# A nanobody against a putative hydrolase from Photorhabdus

The starting design is a 121-residue nanobody that rests its CDR2 loop on a mostly helical face of its target, a putative hydrolase from Photorhabdus.

Target sequence: MYRWYLEAKIVQDADRLDALGAIGIARCIQVGMTFNSQLYSEIDPFCVDRIPDDKMYIVDHFYTKLFQLPETMLTEAGKNEASKRVLYMSGYLAQLNSEIQ

Starting binder sequence: QVQLQESGGGLVQAGGSLRLSCTYSGQTVGFYDTGWFRQAPGKERETVATIVAFTRYTQYADAVKGRFTISRDNAKDTVYLEMNSLKPEDTAVYYCASGEAGSEPEEYDNWGQGTQVTVSS

This is the structural model for those sequences.
Amino acid sequence: MYRWYLEAKIVQDADRLDALGAIGIARCIQVGMTFNSQLYSEIDPFCVDRIPDDKMYIVDHFYTKLFQLPETMLTEAGKNEASKRVLYMSGYLAQLNSEIQ
Amino acid sequence: QVQLQESGGGLVQAGGSLRLSCTYSGQTVGFYDTGWFRQAPGKERETVATIVAFTRYTQYADAVKGRFTISRDNAKDTVYLEMNSLKPEDTAVYYCASGEAGSEPEEYDNWGQGTQVTVSS
């Protein structure tokens, strides 16, 4: 019983971690290209003053889905790794911001 | 550069509530990682809560989960720490601090002066 629950938590955390960090960004862009989404909104790229629309903008998917994932982690190791990957993604968005000025 | 000013500290009875404010000047709050830290006499400074720039992801120390809430008001350039169900163990000087987006809390390089929170029995 205990071993089964722990193994299931580890597998679930590992699956969700694949959606975060560098690989998560790459997968998000791949999916967005399939739907002809734009990369980001030129008016409000980081959803400061608008409701995210991830059908229209790839970056909006970060806000509607990906940034919710760390709080869903079931293990402490998963939470710690998810937090590191979210910090990486924050740095990515800061760099994107500097490039689209 | 980024300057931070804490306010809202004081004396409160156990079980009470306080709201701390950290106001940015010179820069936009939403583009920095911000955290609340605390240090009691004779103890090491510890991370209490953080809110990440751009992602808005929040994290909390285990000792304060469910009792404290960090939030950000971009229009006021202010980060808050709402503290509920306060315990004497929460007595400390509370600091706000910031770092560039993507920084670990240990790397934050801009610090406020601190505000005293005292929780009496």

Numbering runs sequentially along each chain and follows no antibody scheme. Binder F54 nestles among target F46, L93, A94 and N97, while binder Y57 lies across target P70, S83 and V86. Binder V52 and, from CDR3, E104 both lean on target L87.

All structures and binding outcomes here are computed, not measured. Each mutant is built from and compared with the parent, the best design up to that point.

## 1. R56K + Y57V + E104G

Binder R56 hydrogen-bonds to the backbone of target F46 and C47 and rests against Y63. Binder Y57 adds a hydrogen bond with target S83 to its packing, and E104 meets target L87. With these substitutions, predicted binding gets worse. No reliable pose emerges, perhaps because three contacting side chains change at once.

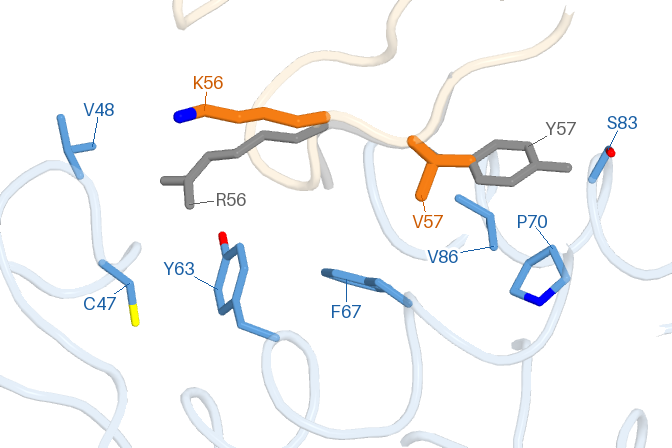
Y57V and R56K overlaid on the parent's pose near target C47, Y63, P70 and S83, with old side chains gray, new ones orange and target residues blue. These views use one predicted model apiece and draw its polar contacts as dashes; the discussion ignores those that don't recur across predictions.

## 2. F31L + D33S + S103T

In CDR1, F31 grazes target N97, and D33 grazes target L87 and S90. In CDR3, S103 brushes target L87. If you make these substitutions, predicted binding goes up sharply, and this mutant becomes the parent.

L31 and T103 remain peripheral, and S33 has no lasting contact. Framework N74 now meets target V48, while T55 loses target V86 and R56 its bond to target F46. Removing a charge beside a hydrophobic patch may help, but no single substitution can be credited.

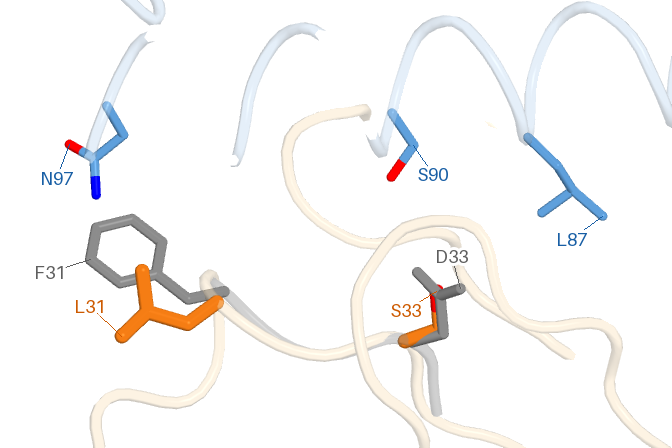
F31L and D33S with target L87, S90 and N97.

## 3. F54G + T58Y

Binder F54 fills the site around target F46 and L93, its backbone bonded to target Y63, while T58 skims target E71. If this pair is introduced, the predicted verdict is severe impairment. The binder cannot be placed with confidence, probably because glycine gives up the ring's packing and loosens the loop.

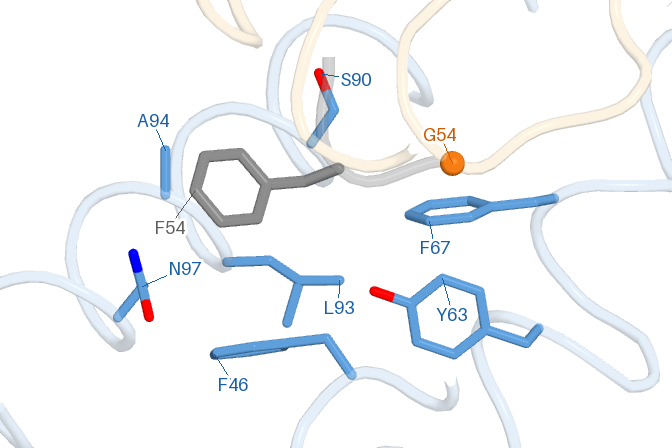
F54G with target F46, Y63, L93, A94 and N97.

## 4. L31N + F54L + Y57Q

Binder L31 grazes target N97, and the F54 and Y57 rings cover the target patches around L93 and V86. When it comes to this trio, modelled binding gets much worse. L54 no longer reaches target N97, Q57 loses target S83, and the backbone bond to target S90 passes from A53 to G102. Flexible side chains seem to cover these helices less well than rings.

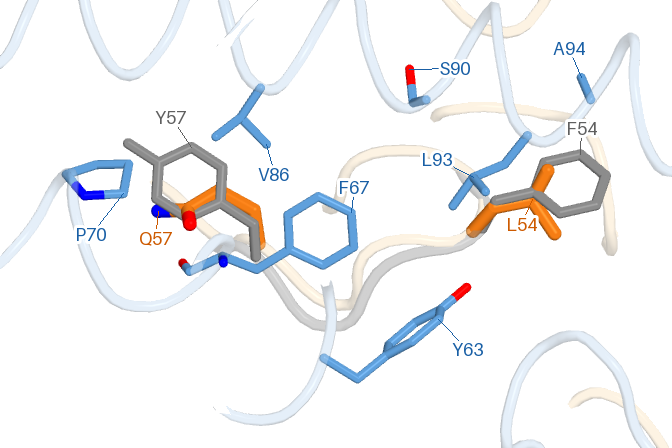
F54L and Y57Q with target Y63, P70, V86, L93 and A94.

## 5. L31A + T103I

Binder L31 and T103 only brush target N97 and L87, respectively. Make both substitutions, and predicted binding goes down steeply. Neither new residue holds a steady contact, and E104 comes off target L87. These modest changes do not readily explain so large a drop.

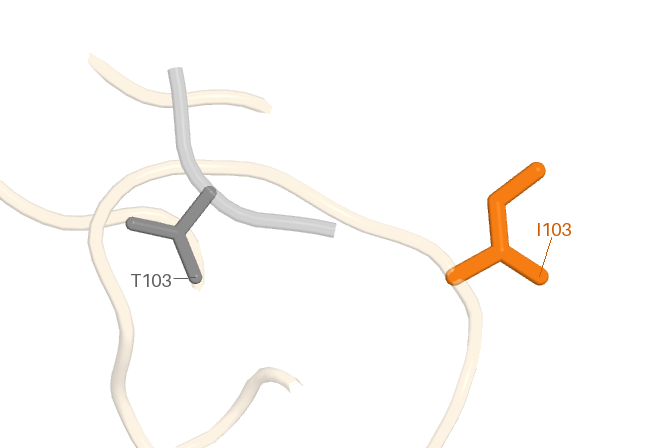
T103I, with the parent overlaid on the new pose and no target residue near enough to draw.

## 6. V52I + A53P + E104F

Binder V52 and E104 rest on target L87, and the A53 backbone bonds to target S90. The computed verdict on replacing them is severe impairment. I52 adds target V86, F104 adds target K84 and P53 keeps the bond, but N74 leaves target V48. Extra bulk or a stiffer loop may disturb the overall seating despite the local gains.

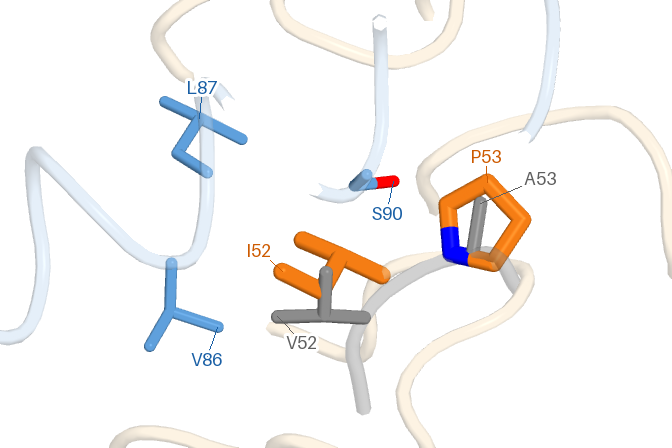
V52I and A53P with target V86, L87 and S90.

## 7. F54H + T58S + A101N

Binder F54 occupies its largely hydrophobic site, T58 skims target E71, and A101 skims target S90, G91 and A94. With these substitutions, predicted binding gets much worse.

The pose shifts. H54 loses target A94 and N97, and both Y57 and Q59 lose their bonds to target S83. New contacts, including an R56 salt bridge to target E71 and an N101 bond to the target L87 backbone, do not compensate. The smaller, more polar histidine probably suits the site poorly.

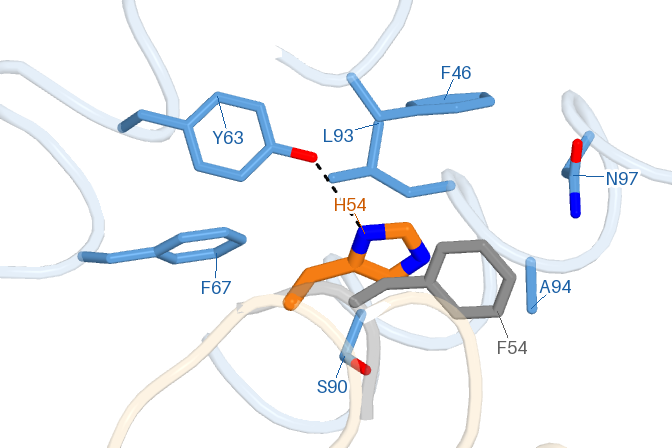
F54H with target F46, Y63, L93, A94 and N97.

## 8. R56L + T103M

In this parent, R56 lightly touches target P52 and Y63, and T103 brushes target L87. If you make this pair, expected binding falls a long way. L56 settles on target F67 and T55 regains target V86, but M103 finds no stable partner and E104 loses target L87. Weaker CDR3 engagement may outweigh the added CDR2 packing.

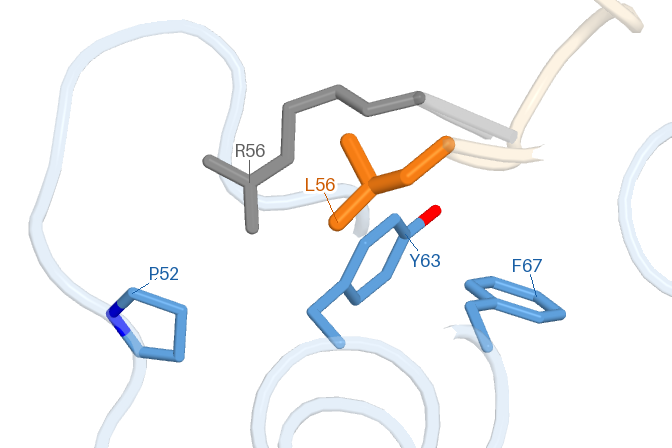
R56L with target P52, Y63 and F67.

## 9. G102V + E104D

Binder G102 lies just within reach of target L87, S90 and G91, and E104 leans on target L87. If these substitutions are introduced, the prediction is severe impairment. No dependable pose results. Branched valine may restrict a loop shape that glycine allows, though the shorter acid could also contribute.

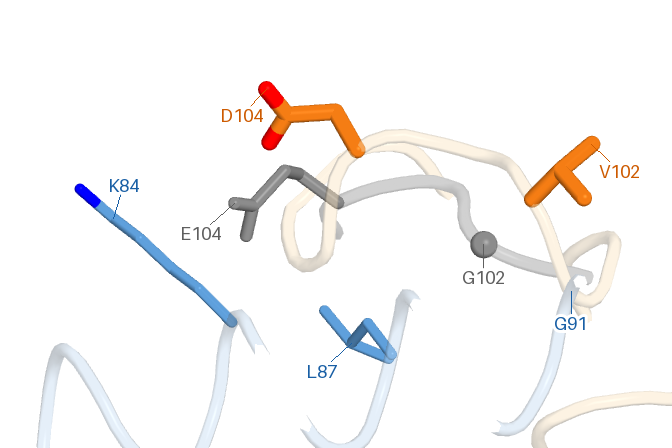
G102V and E104D with target K84, L87 and G91.

## 10. V52F + G102R

Binder V52 presses on target L87, which G102 also grazes. When both are enlarged, predicted binding gets much worse. The binder's placement becomes uncertain, plausibly because two large side chains crowd the same stretch of helix.

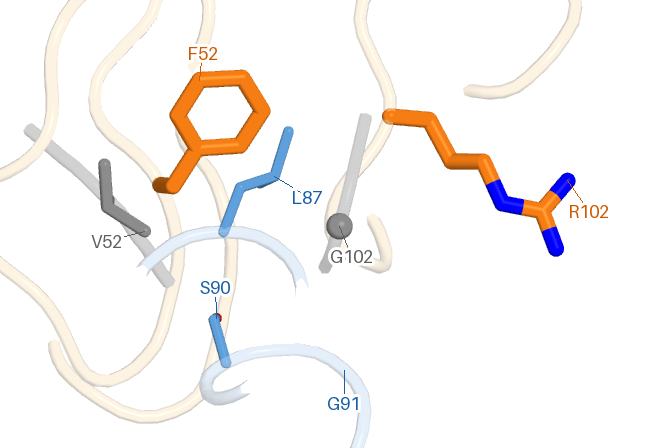
V52F and G102R with target L87, S90 and G91.

## 11. F54S + G102M

Binder F54 sits against target F46 and L93, and G102 lies near target G91. Make these substitutions, and modelled binding drops heavily. There is no trustworthy pose to inspect. Loss of the aromatic ring is a likely cause, although methionine's share cannot be separated.

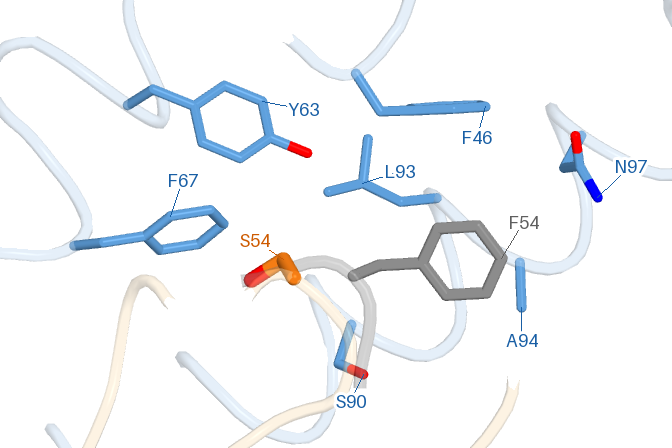
F54S overlaid on the parent's pose, with target F46, Y63, L93 and N97.

## 12. Y57W + G102I + T103S

Binder Y57 spans target P70, S83 and V86, while G102 and T103 skirt target L87. The predicted verdict for this trio is severe impairment. The complex has no well-defined arrangement. Tryptophan is bulkier than tyrosine and lacks its hydroxyl, and isoleucine may constrain CDR3, so either could be responsible.

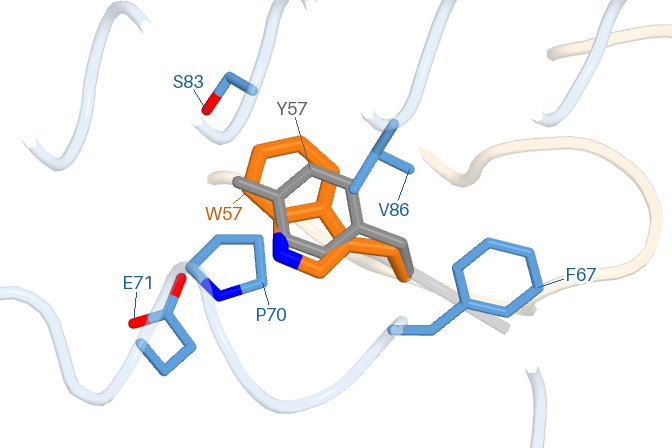
Y57W overlaid on the parent's pose, with target F67, P70, S83 and V86.

## 13. L31V + V52S + F54S

Binder L31 grazes target N97, while V52 and F54 supply hydrophobic contact around target L87 and L93. With these substitutions, computed binding gets much worse. The nanobody adopts a different pose, with both serines bonded to target D15 and V31 against target R27. Stripping nonpolar surface from CDR2 apparently removes its preference for the original site.

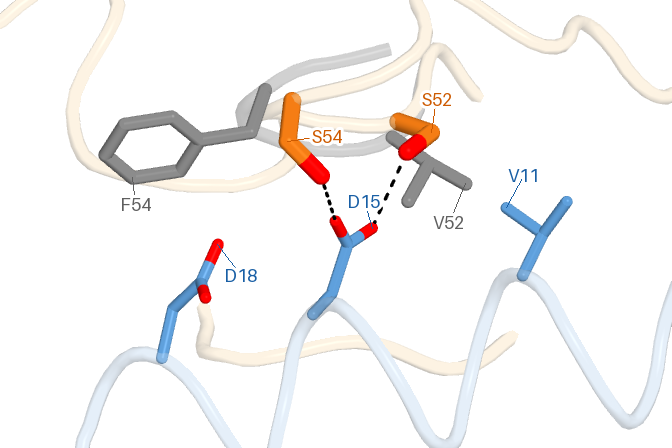
F54S and V52S near target V11, D15 and D18, with the parent overlaid on the new pose.

## 14. F54Y + G102R

The binder's F54 ring reaches target N97, and G102 skims target L87, S90 and G91. If you make this pair, predicted binding goes down.

Y54 keeps the ring's contacts and adds a hydrogen bond to target N97. R102 lies along target L87, Y88 and G91, its backbone bonded to S90, so a large residue can fit here. However, V52 loses target L87, and A53 and Y57 lose their bonds to target S90 and S83. The new contacts seem to come at the expense of established ones.

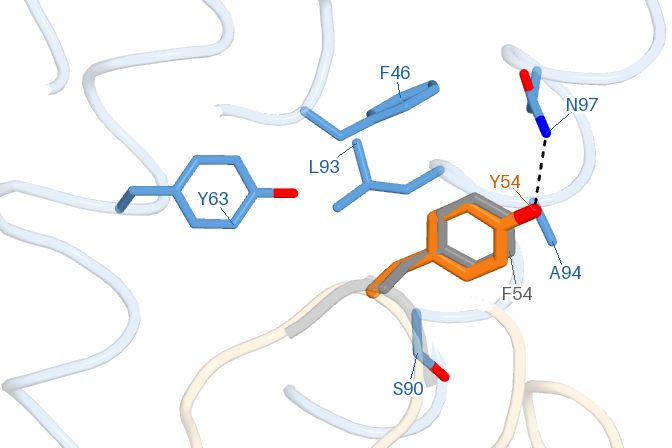
F54Y with target F46, Y63, L93, A94 and N97.

## 15. A53V + E104K

Binder A53 bonds through its backbone to target S90, and E104 rests on target L87. If these substitutions are introduced, the predicted verdict is impairment. Both contacts survive and R56 regains its bond to target F46, but N74 loses target V48. That loss also accompanies A53P, hinting that a residue larger than alanine alters how the framework sits.

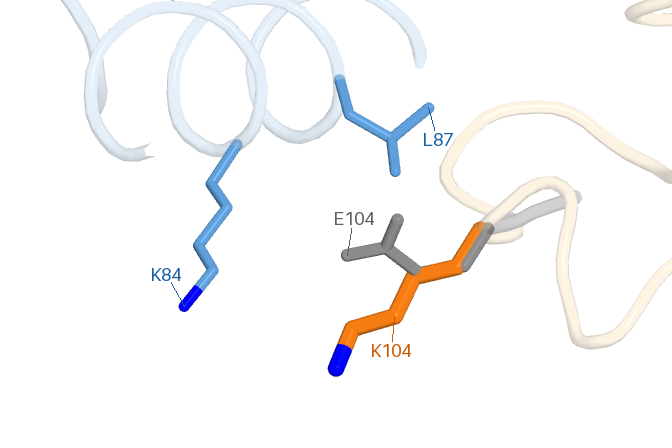
E104K with target K84 and L87.

## 16. E104S + D109K

In CDR3, E104 leans on target L87, while D109 has no lasting contact with the target. When it comes to this pair, predicted binding gets better, and the mutant becomes the parent. S104 only grazes target L87, and K109 makes no steady contact. The contacts do not explain the gain, which might reflect reduced negative charge or a change in the loop's preferred shape.

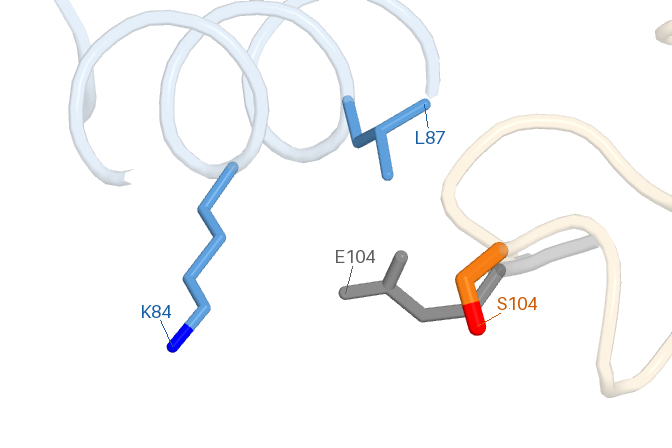
E104S with target K84 and L87.

## 17. F54I + G102S + S104D

Binder F54 still lies among target F46, L93, A94 and N97, while G102 and S104 brush target L87. Make these substitutions, and expected binding goes down sharply. No reliable pose is found. Isoleucine is hydrophobic but may be a poor match for a site that suits a flat ring, and the lost glycine and restored acid could add to the cost.

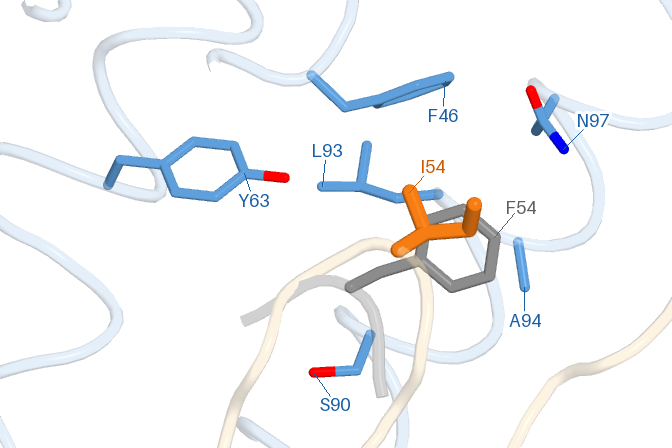
F54I with target F46, Y63, L93, A94 and N97.

## 18. L31V + Y57M + A101N

Binder Y57 covers target P70, S83 and V86. L31 grazes target N97, and A101 skims target S90, G91 and A94. If this trio is introduced, the modelled verdict is severe impairment.

M57 trades target P70 for L87, and N101 bonds to target S90 and the L87 backbone. Meanwhile, R56 and Q59 lose their bonds to target C47 and S83. The tyrosine ring may help hold CDR2 in register, or asparagine may nudge the binder out of place.

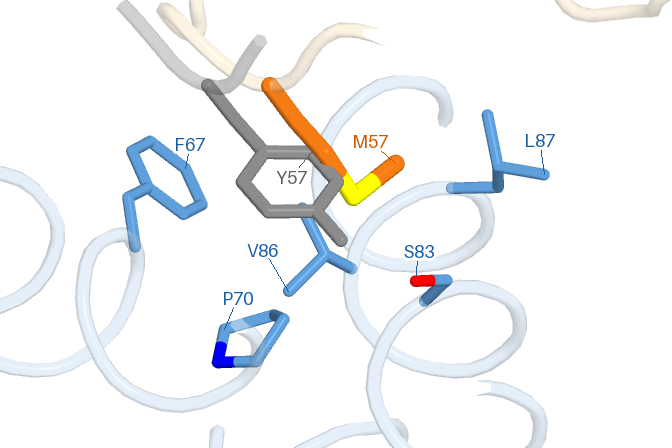
Y57M with target P70, S83, V86 and L87.

## What the target asks of a binder

The best design overall is mutant 16, which carries F31L + D33S + S103T + E104S + D109K. It is predicted to bind far better than the starting design, and its interface is modelled with confidence.

Final binder sequence: QVQLQESGGGLVQAGGSLRLSCTYSGQTVGLYSTGWFRQAPGKERETVATIVAFTRYTQYADAVKGRFTISRDNAKDTVYLEMNSLKPEDTAVYYCASGEAGTSPEEYKNWGQGTQVTVSS

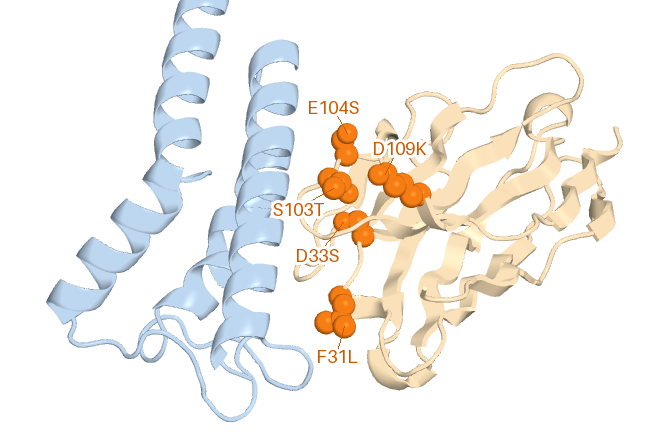
The final complex, with the target pale blue, the binder pale orange and side chains that differ from the start as orange spheres.

The predictions favor leaving CDR2 to carry the interface. That means phenylalanine at 54 against target F46, L93, A94 and N97, and tyrosine at 57 across target P70, S83 and V86. Compact V52 and T55 cover target L87 and F67, and framework N74 meets target V48. Hydrogen bonds join the backbones of small A53 and of F54 to target S90 and Y63, and the long polar side chains of R56 and Q59 to the target C47 backbone and S83.

Around this core, the predictions favor leucine at 31, small hydroxyl-bearing residues at 33, 103 and 104, and lysine at 109. These substitutions arrive in groups and together remove three acids, so their individual worth is unknown.

The predictions disfavor combinations that replace either CDR2 ring, enlarge binder positions 52, 53 or 101, or give up glycine at 102. Against this target, an added contact is expected to be a poor bargain when it displaces those already seating the binder.